Fitting a nanobody to a T9SS sorting domain

How does a protein grip a surface that is partly greasy, partly charged and partly bare backbone? Hydrophobic side chains need covering, charges need partners, and backbone groups that give up water need hydrogen bonds in return. Our target, a T9SS type A sorting domain-containing protein from Psychroserpens, poses all these problems at one site.

The target sequence is MTYNGLINLLTLNSPRPIDTIEVFNMLGQRIIGVDSQNTIQNIDMSNVQSGAYIVMVSIGDQTKAIRVIKQ

The starting nanobody is QVQLQESGGGLVQAGSSLRLACAATGSIYNVYWMGWYRQAPGKQRGMVAIIYSDGGTNYADSVKGRFTISRDNAKNTVYLQMNSLKPEDTATYYCHALGPEGDINPDEFDAYWGQGTQVTVSS

Predicted starting complex, target first:
């Protein structure tokens, strides 16, 4: 898996304004939730333990998810 | 296009049981997990139960021993058996599915949420 080098900051970039961002651990537990109105949104990951996470991004009634690695 | 359809919610008295079902309509395959989340007014949406593709399960501590998740792979349907219901279980229950991986970027997934079904437990 090569999808990150996250240390303290996750940056999401979207062509449309993001409604919500939710971060889940691999057990399905939600650890972060952010309401947004931005096309570029930073998420502070400094207090998040190293490991794999699922980041869910909702725009309208569409939701996409991405697996990221916190180093 | 894929839609998740919940059913089985309702108003019941404490101590009662309900069974929720969530059927995927459309082509959904190679899901990483399916399951149930719930949200009460003024609270964040929280995990209730997850079932993984290998049949493994995970439950919130508040429901362990009372709720059971199961899956019918032939029907692409997930069930939540809710026993010994308590007023604090009152919430909108959302079906959720994660998967499949994207063709271009395998770290990207489709994610699905149902529209929710209300469960209300009166004392």
């Amino acid at each position: 898996m090569t999808y990150n080098g996250l240390i303290n900051l996750l940056t999401l970039n979207s062509p449309r304004p993001i409604d919500t961002i939710e971060v889940f651990n691999m057990l399905g537990q939600r650890i972060i939730g952010v309401d947004s109105q931005n096309t570029i949104q930073n998420i502070d990951m400094s207090n998040v333990q190293s490991g794999a996470y699922i980041v869910m991004v909702s725009i309208g009634d569409q939701t996409k998810a991405i697996r990221v690695i916190k180093q | 296009q894929v839609q998740l359809q919940e059913s089985g919610g309702g108003l019941v008295q404490a101590g009662s049981s309900l069974r929720l079902a969530c059927a995927a309509t459309g082509s959904i395959y190679n899901v990483y997990w399916m399951g149930w989340y719930r949200q009460a007014p003024g609270k964040q949406r929280g995990m209730v139960a997850i079932i993984y593709s290998d049949g493994g399960t995970n439950y919130a501590d508040s429901v362990k021993g009372r709720f059971t998740i199961s899956r019918d792979n032939a029907k692409n349907t997930v069930y939540l058996q809710m026993n010994s219901l308590k007023p604090e279980d009152t919430a909108t229950y959302y079906c959720h599915a994660l998967g499949p991986e994207g063709d271009i970027n395998p770290d990207e997934f489709d994610a699905y949420w149902g529209q929710g079904t209300q469960v209300t437990v009166s004392s």

Numbering runs sequentially along each chain and follows no antibody scheme. Every structure and every change in binding here comes from computation on modelled complexes, and none is measured.

The target's strands present hydrophobic Phe24, Ile54, Met56 and Ile66 alongside positive Lys64 and Arg67, and a loop runs from Asn25 to Arg30. The nanobody meets them with its framework and its variable loops, the CDRs. Each step mutates the best design so far, called the template, and is compared with it.

What happens if we change the binder's Tyr52 to Phe and Glu101 to Leu? Tyr52 brushes the target's Met26 and Leu27, while Glu101 forms a salt bridge with its Arg67. The pair is predicted to impair binding, and no reliable pose emerges. Losing the charge pair may be responsible, but the missing tyrosine hydroxyl could matter too.

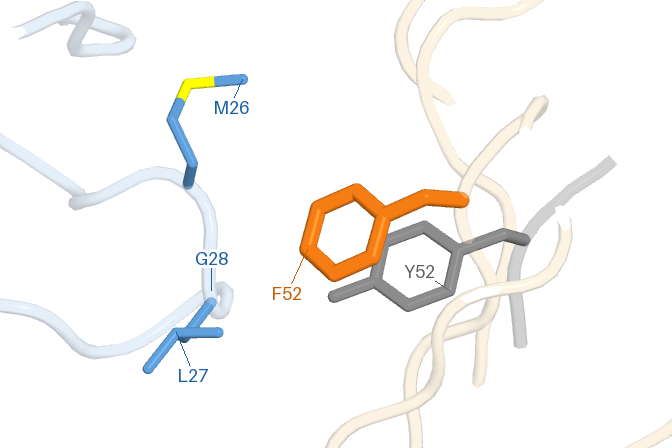
Tyr52 to Phe beside the target's Met26, Leu27 and Gly28, with the old side chain gray, the new one orange and target residues blue. In every panel, a dashed line is a polar contact in that particular model; the discussion ignores those that don't recur across predictions.

What about Phe109 to Val with Asp110 to Asn, both in the binder's CDR3? Phe109 lies against the target's Ile54, Ala65 and Arg67 and shares a backbone hydrogen bond with Ala65, while Asp110 pairs with the target's Lys64. Predicted binding is impaired, and the complex cannot be modelled with confidence. Valine covers less surface and asparagine has no charge, so either could be the cause.

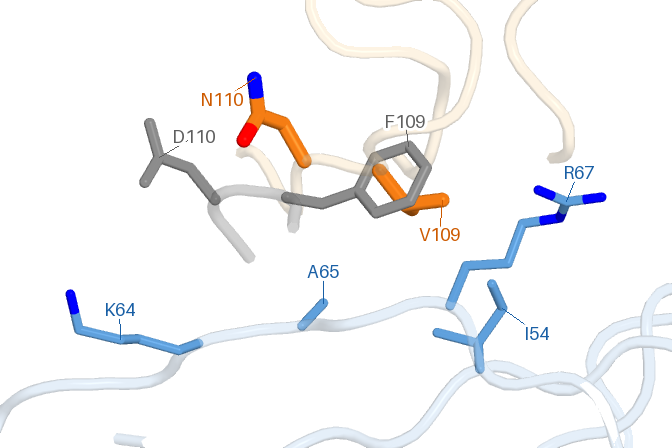
Phe109 to Val and Asp110 to Asn, with the target's Ile54, Lys64, Ala65 and Arg67.

How does the binder respond to Ile28 to Leu in CDR1 and Gly99 to Gln in CDR3? Neither residue has a lasting contact with the target. Together the mutations are predicted to improve binding, and both enter the template. The new side chains make no steady contact either, but Glu101 gains a salt bridge to the target's Lys64, while Glu108 loses its packing against the target's Ile66 and Phe109 its packing against Arg67. CDR3 may have settled differently, though we cannot credit either mutation alone.

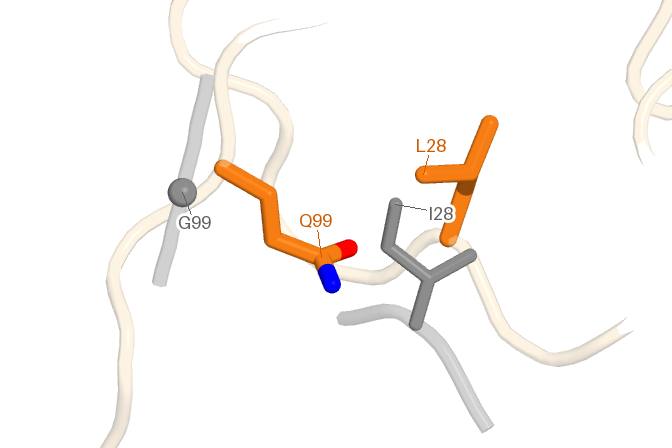
The binder's Ile28 to Leu and Gly99 to Gln, with no target residue near enough to draw.

Suppose we change the binder's Ile50 to Tyr and Asp107 to Tyr: what follows? Ile50 grazes the target's Leu27 and Gly28. Asp107 holds the target's Arg67 through packing, a salt bridge and a hydrogen bond between backbones. The change is predicted to impair binding severely, leaving no dependable pose. Tyrosine cannot supply the negative charge, and either ring might crowd the interface.

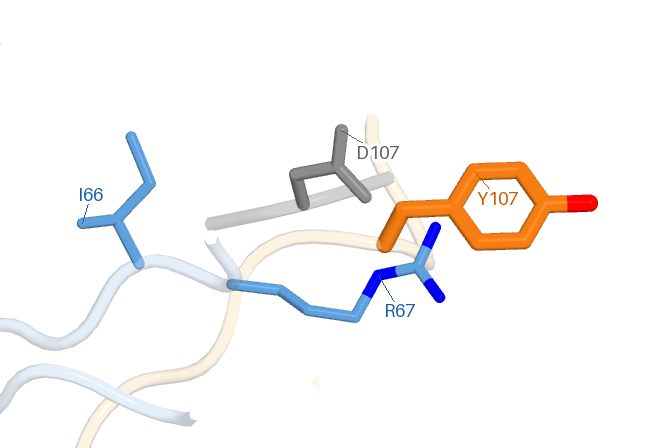
Asp107 to Tyr, overlaid on the template's pose, with the target's Ile66 and Arg67.

What comes of the binder's Trp33 to Val and Tyr52 to Glu? In this template Trp33 covers the target's Met26, Gly28 and Ile54, and Tyr52 rests on the target's Leu27 and hydrogen-bonds to its backbone. Here predicted binding is greatly impaired, and the arrangement of the partners is uncertain. Removing both rings probably uncovers hydrophobic surface while bringing a charge close to it.

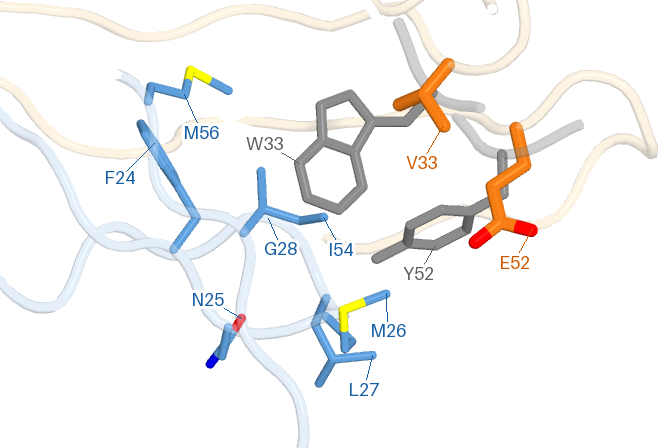
Trp33 to Val and Tyr52 to Glu, overlaid on the template's pose, with the target's Phe24 through Gly28, Ile54 and Met56.

And the binder's Tyr52 to Trp by itself? The tyrosine, again, touches the target's Leu27 and bonds to its backbone. This single mutation is predicted to impair binding sharply, and it yields no trustworthy pose. Being aromatic is evidently not enough. The position seems to need tyrosine's particular shape, its hydroxyl, or both.

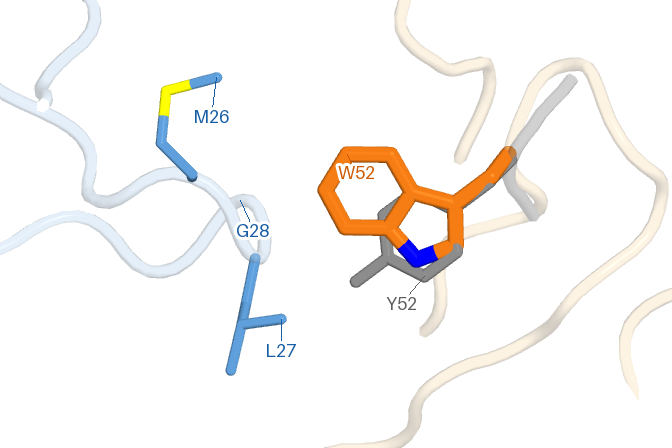
Tyr52 to Trp, overlaid on the template's pose, with the target's Met26, Leu27 and Gly28.

What does the binder's Asp107 to Met do alone? The aspartate meets the target's Arg67 with both its side chain and its backbone. Modelled binding is heavily impaired, with no convincing pose. Methionine could in principle lie along the arginine's carbon chain, but it cannot pair with the charge, which suggests that the short acidic side chain matters.

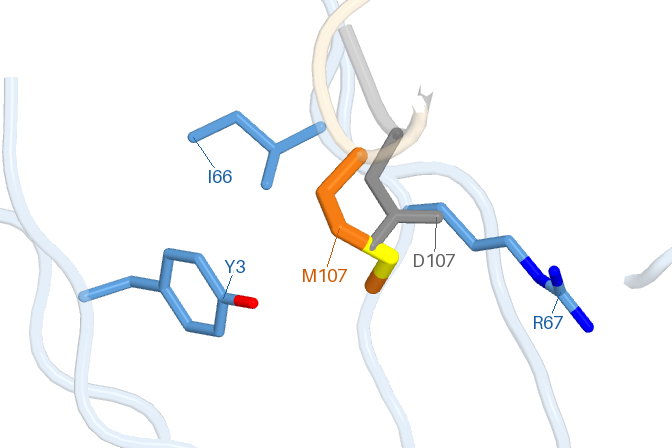
Asp107 to Met, with the target's Tyr3, Ile66 and Arg67.

How does the binder's Tyr52 to Trp fare alongside Asn58 to Val? Both original residues meet the target's Leu27, the tyrosine with packing and a hydrogen bond, the asparagine only lightly. The combination is predicted to impair binding greatly, and the pose remains unresolved. Trp52 does similar damage alone, so we learn only that valine does not rescue it.

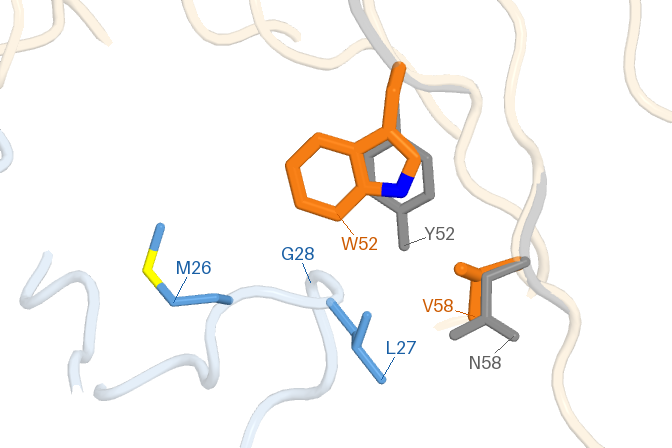
Tyr52 to Trp and Asn58 to Val, overlaid on the template's pose, with the target's Met26, Leu27 and Gly28.

What of Asp54 to Ser in the binder's CDR2? This aspartate has no steady partner on the target. The mutation is predicted to improve binding and is carried forward. Serine finds no partner either, although the binder's Glu108 regains its packing against the target's Ile66. That change is in another loop, and the contacts offer no clear explanation for the gain.

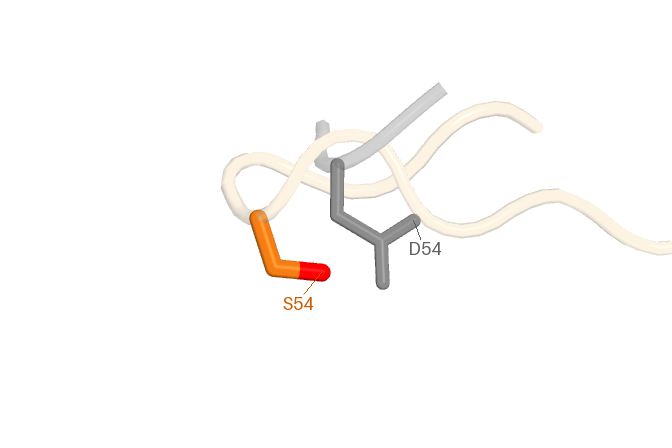
The binder's Asp54 to Ser, with no target residue within drawing range.

Where do the binder's Tyr29 to Ser and Ser53 to Gly take us? These residues, in CDR1 and CDR2, make no persistent contact with the target. Predicted binding improves, so the template takes both. The replacements also stay out of steady contact. Smaller residues might ease the neighboring Trp33 and Tyr52 into place, but that is conjecture.

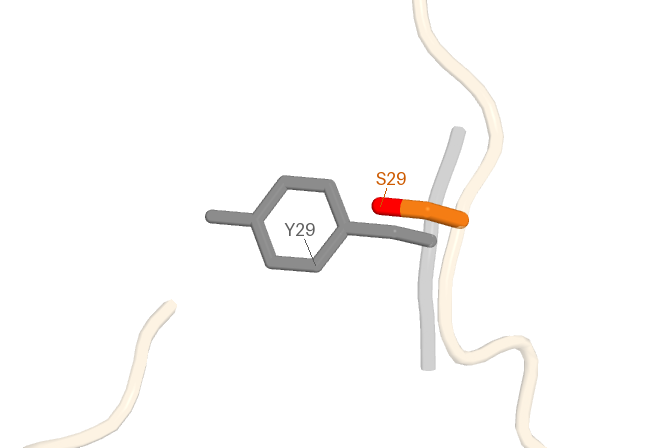
The binder's Tyr29 to Ser, with no target residue close enough to show.

What if the binder's Asp107 goes to Glu and Phe109 to Thr? Asp107 pairs with the target's Arg67, and Phe109 spans its Ile54, Ala65 and Arg67, with a backbone bond to Ala65. The model predicts a large impairment of binding and gives no secure pose. Glutamate keeps the charge but reaches farther, while threonine is small and polar. The lost ring could account for the result, so we cannot say whether glutamate alone would serve.

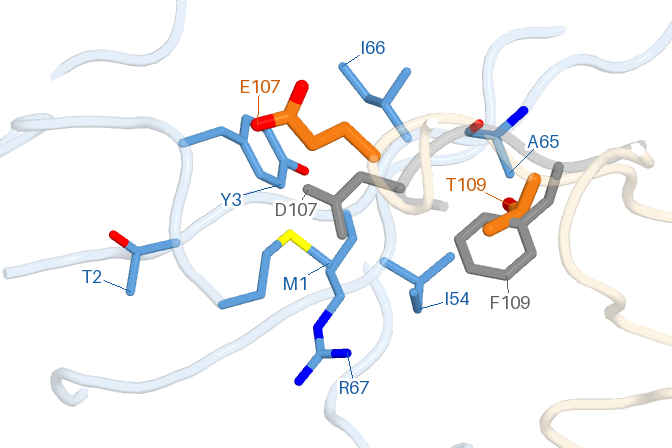
Asp107 to Glu and Phe109 to Thr, with the target's Met1, Thr2, Tyr3, Ile54, Ala65, Ile66 and Arg67.

What should we expect from the binder's Ile50 to Thr with Asp107 to Ala? Ile50 lightly touches the target's Leu27 and Gly28, and Asp107 still engages its Arg67. This step is predicted to impair binding strongly. Thr50 makes a new hydrogen bond to the Leu27 backbone, and Ala107 keeps the backbone bond to Arg67 but loses the packing and salt bridge. Given the result with Met107, losing the aspartate is the likelier cause, and the new hydrogen bond does not appear to compensate.

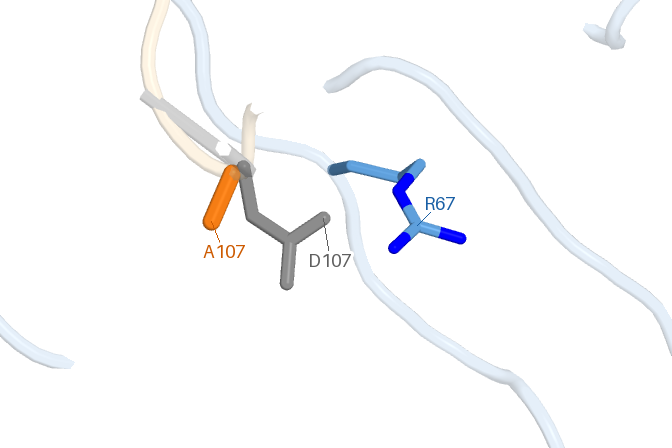
Asp107 to Ala, with the target's Arg67.

How do the binder's Trp33 to Ser and Glu108 to Trp work out? Trp33 sits on the target's Met26, Gly28 and Ile54, whereas Glu108 now just skims its Ala65 and Ile66. Computed binding is severely impaired, and no pose can be trusted. As with valine, a small residue at position 33 probably leaves a gap, though the bulk added at 108 may contribute.

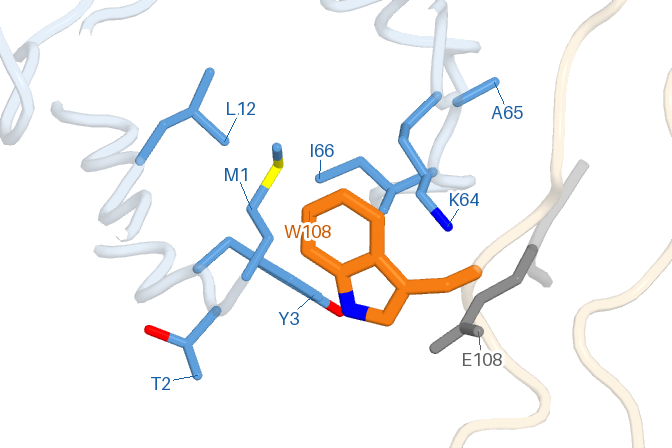
Glu108 to Trp, with the target's Met1, Thr2, Tyr3, Leu12, Lys64, Ala65 and Ile66.

What is the effect of the binder's Tyr32 to Trp with Glu101 to Leu? Tyr32 has slight contact with the target's Met26, and Glu101 forms a salt bridge with its Lys64. Together they are predicted to impair binding. Trp32 packs against the target's Arg67, while Leu101 only brushes Lys64. The new packing may not repay the lost charge pair. Both steps containing Leu101 fare worse, but neither tests it alone.

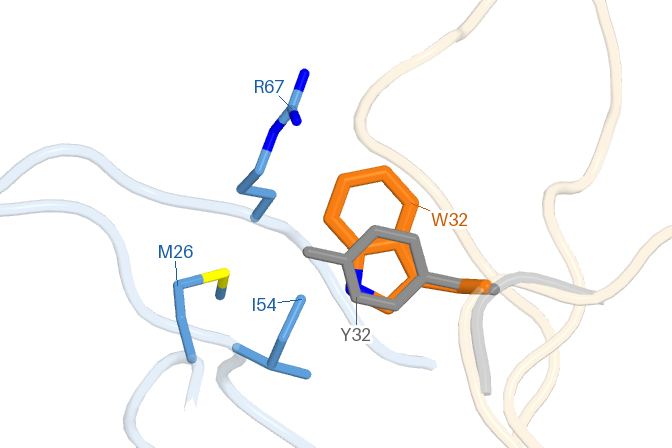
Tyr32 to Trp, with the target's Met26, Ile54 and Arg67.

How much does Leu98 to Val matter in the binder's CDR3? The leucine rests against the target's Ile54. Although the chemical change is small, it is predicted to impair binding greatly, and the model settles on no reliable pose. Valine is shorter and branches nearer the backbone, so it probably cannot fill the same space.

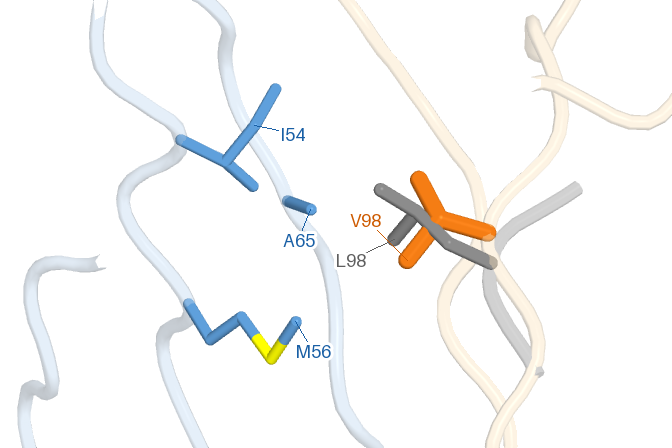
Leu98 to Val, with the target's Ile54, Met56 and Ala65.

What do the binder's Pro100 to Tyr and Gly102 to Ser bring? Neither CDR3 residue holds a steady contact with the target. The pair is predicted to improve binding and joins the template. Tyr100 and Ser102 make no steady contacts either, so the interface does not explain the gain. Proline and glycine both have unusual backbone preferences, and replacing them may favor a loop shape that suits the site.

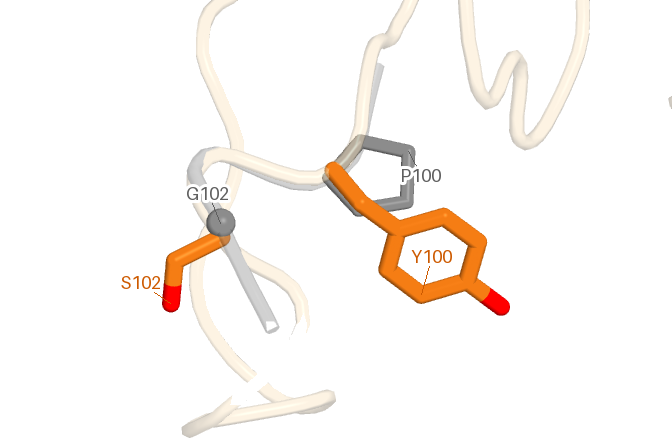
Pro100 to Tyr and Gly102 to Ser, with no target residue near enough to appear.

What happens with the binder's Glu108 to Leu and Phe109 to Ile? Glu108 grazes the target's Ala65 and Ile66, while Phe109 covers its Ile54, Ala65, Ile66 and Arg67 and bonds to the Ala65 backbone. The predicted result is a large impairment of binding. Leu108 makes no steady contact, and Ile109 keeps the other packing but loses Ile66 and the backbone bond. Elsewhere, the binder's Trp33 trades the target's Ile54 for Phe24, its Tyr52 gains packing and a backbone hydrogen bond at Leu27, and its Met47 leaves the target's Gly28 and Gln29. The nanobody seems to shift, perhaps because isoleucine cannot seat it as the flat ring does, though Leu108 may share the blame.

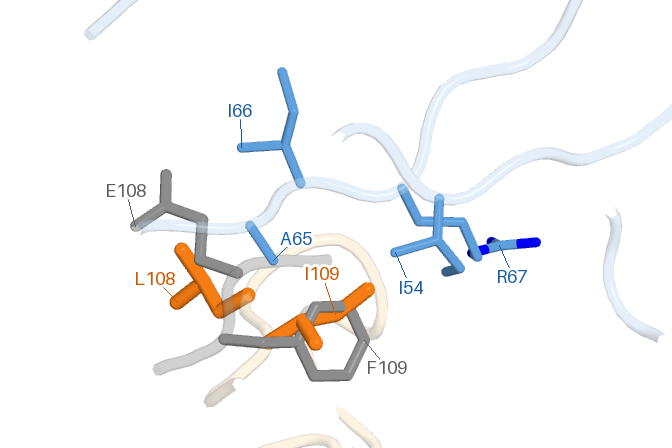
Glu108 to Leu and Phe109 to Ile, with the target's Ile54, Ala65, Ile66 and Arg67.

The best design overall carries Ile28 to Leu, Tyr29 to Ser, Ser53 to Gly, Asp54 to Ser, Gly99 to Gln, Pro100 to Tyr and Gly102 to Ser. It is predicted to improve greatly on the starting nanobody's binding, and its interface is modelled with confidence.

Its sequence is QVQLQESGGGLVQAGSSLRLACAATGSLSNVYWMGWYRQAPGKQRGMVAIIYGSGGTNYADSVKGRFTISRDNAKNTVYLQMNSLKPEDTATYYCHALQYESDINPDEFDAYWGQGTQVTVSS

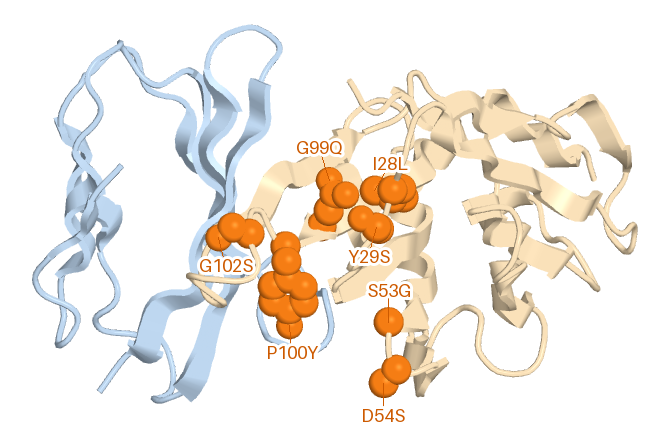
The whole final complex, with the target pale blue, the binder pale orange and side chains that differ from the start as orange spheres.

So what does this target want? Along its strands, the predictions favor a CDR3 whose Asp107, Phe109 and Ala111 make backbone hydrogen bonds to the target's Arg67, Ala65 and Thr63. They favor acids opposite the positive charges, with the binder's Asp107 at Arg67 and its Glu101 and Asp110 at Lys64. Over the target's Ile54 they favor ample hydrophobic cover from the binder's Trp33, Leu98 and Phe109. At the target's loop they favor Tyr52, which in the final model hydrogen-bonds to the Met26 backbone while the binder's Asn58 bonds to that of Leu27. The binder's Tyr37, Gln44, Met47 and His96 also make contacts, but their preferences are untested.

The predictions argue against shrinking the hydrophobic anchors, neutralizing the acids or enlarging Tyr52. The evidence is firmest at binder positions 52, 98 and 107, where single mutations isolate the effect. Every retained mutation lies at a position without steady target contact, so the predictions favor preserving the contacting side chains and varying the loop residues around them.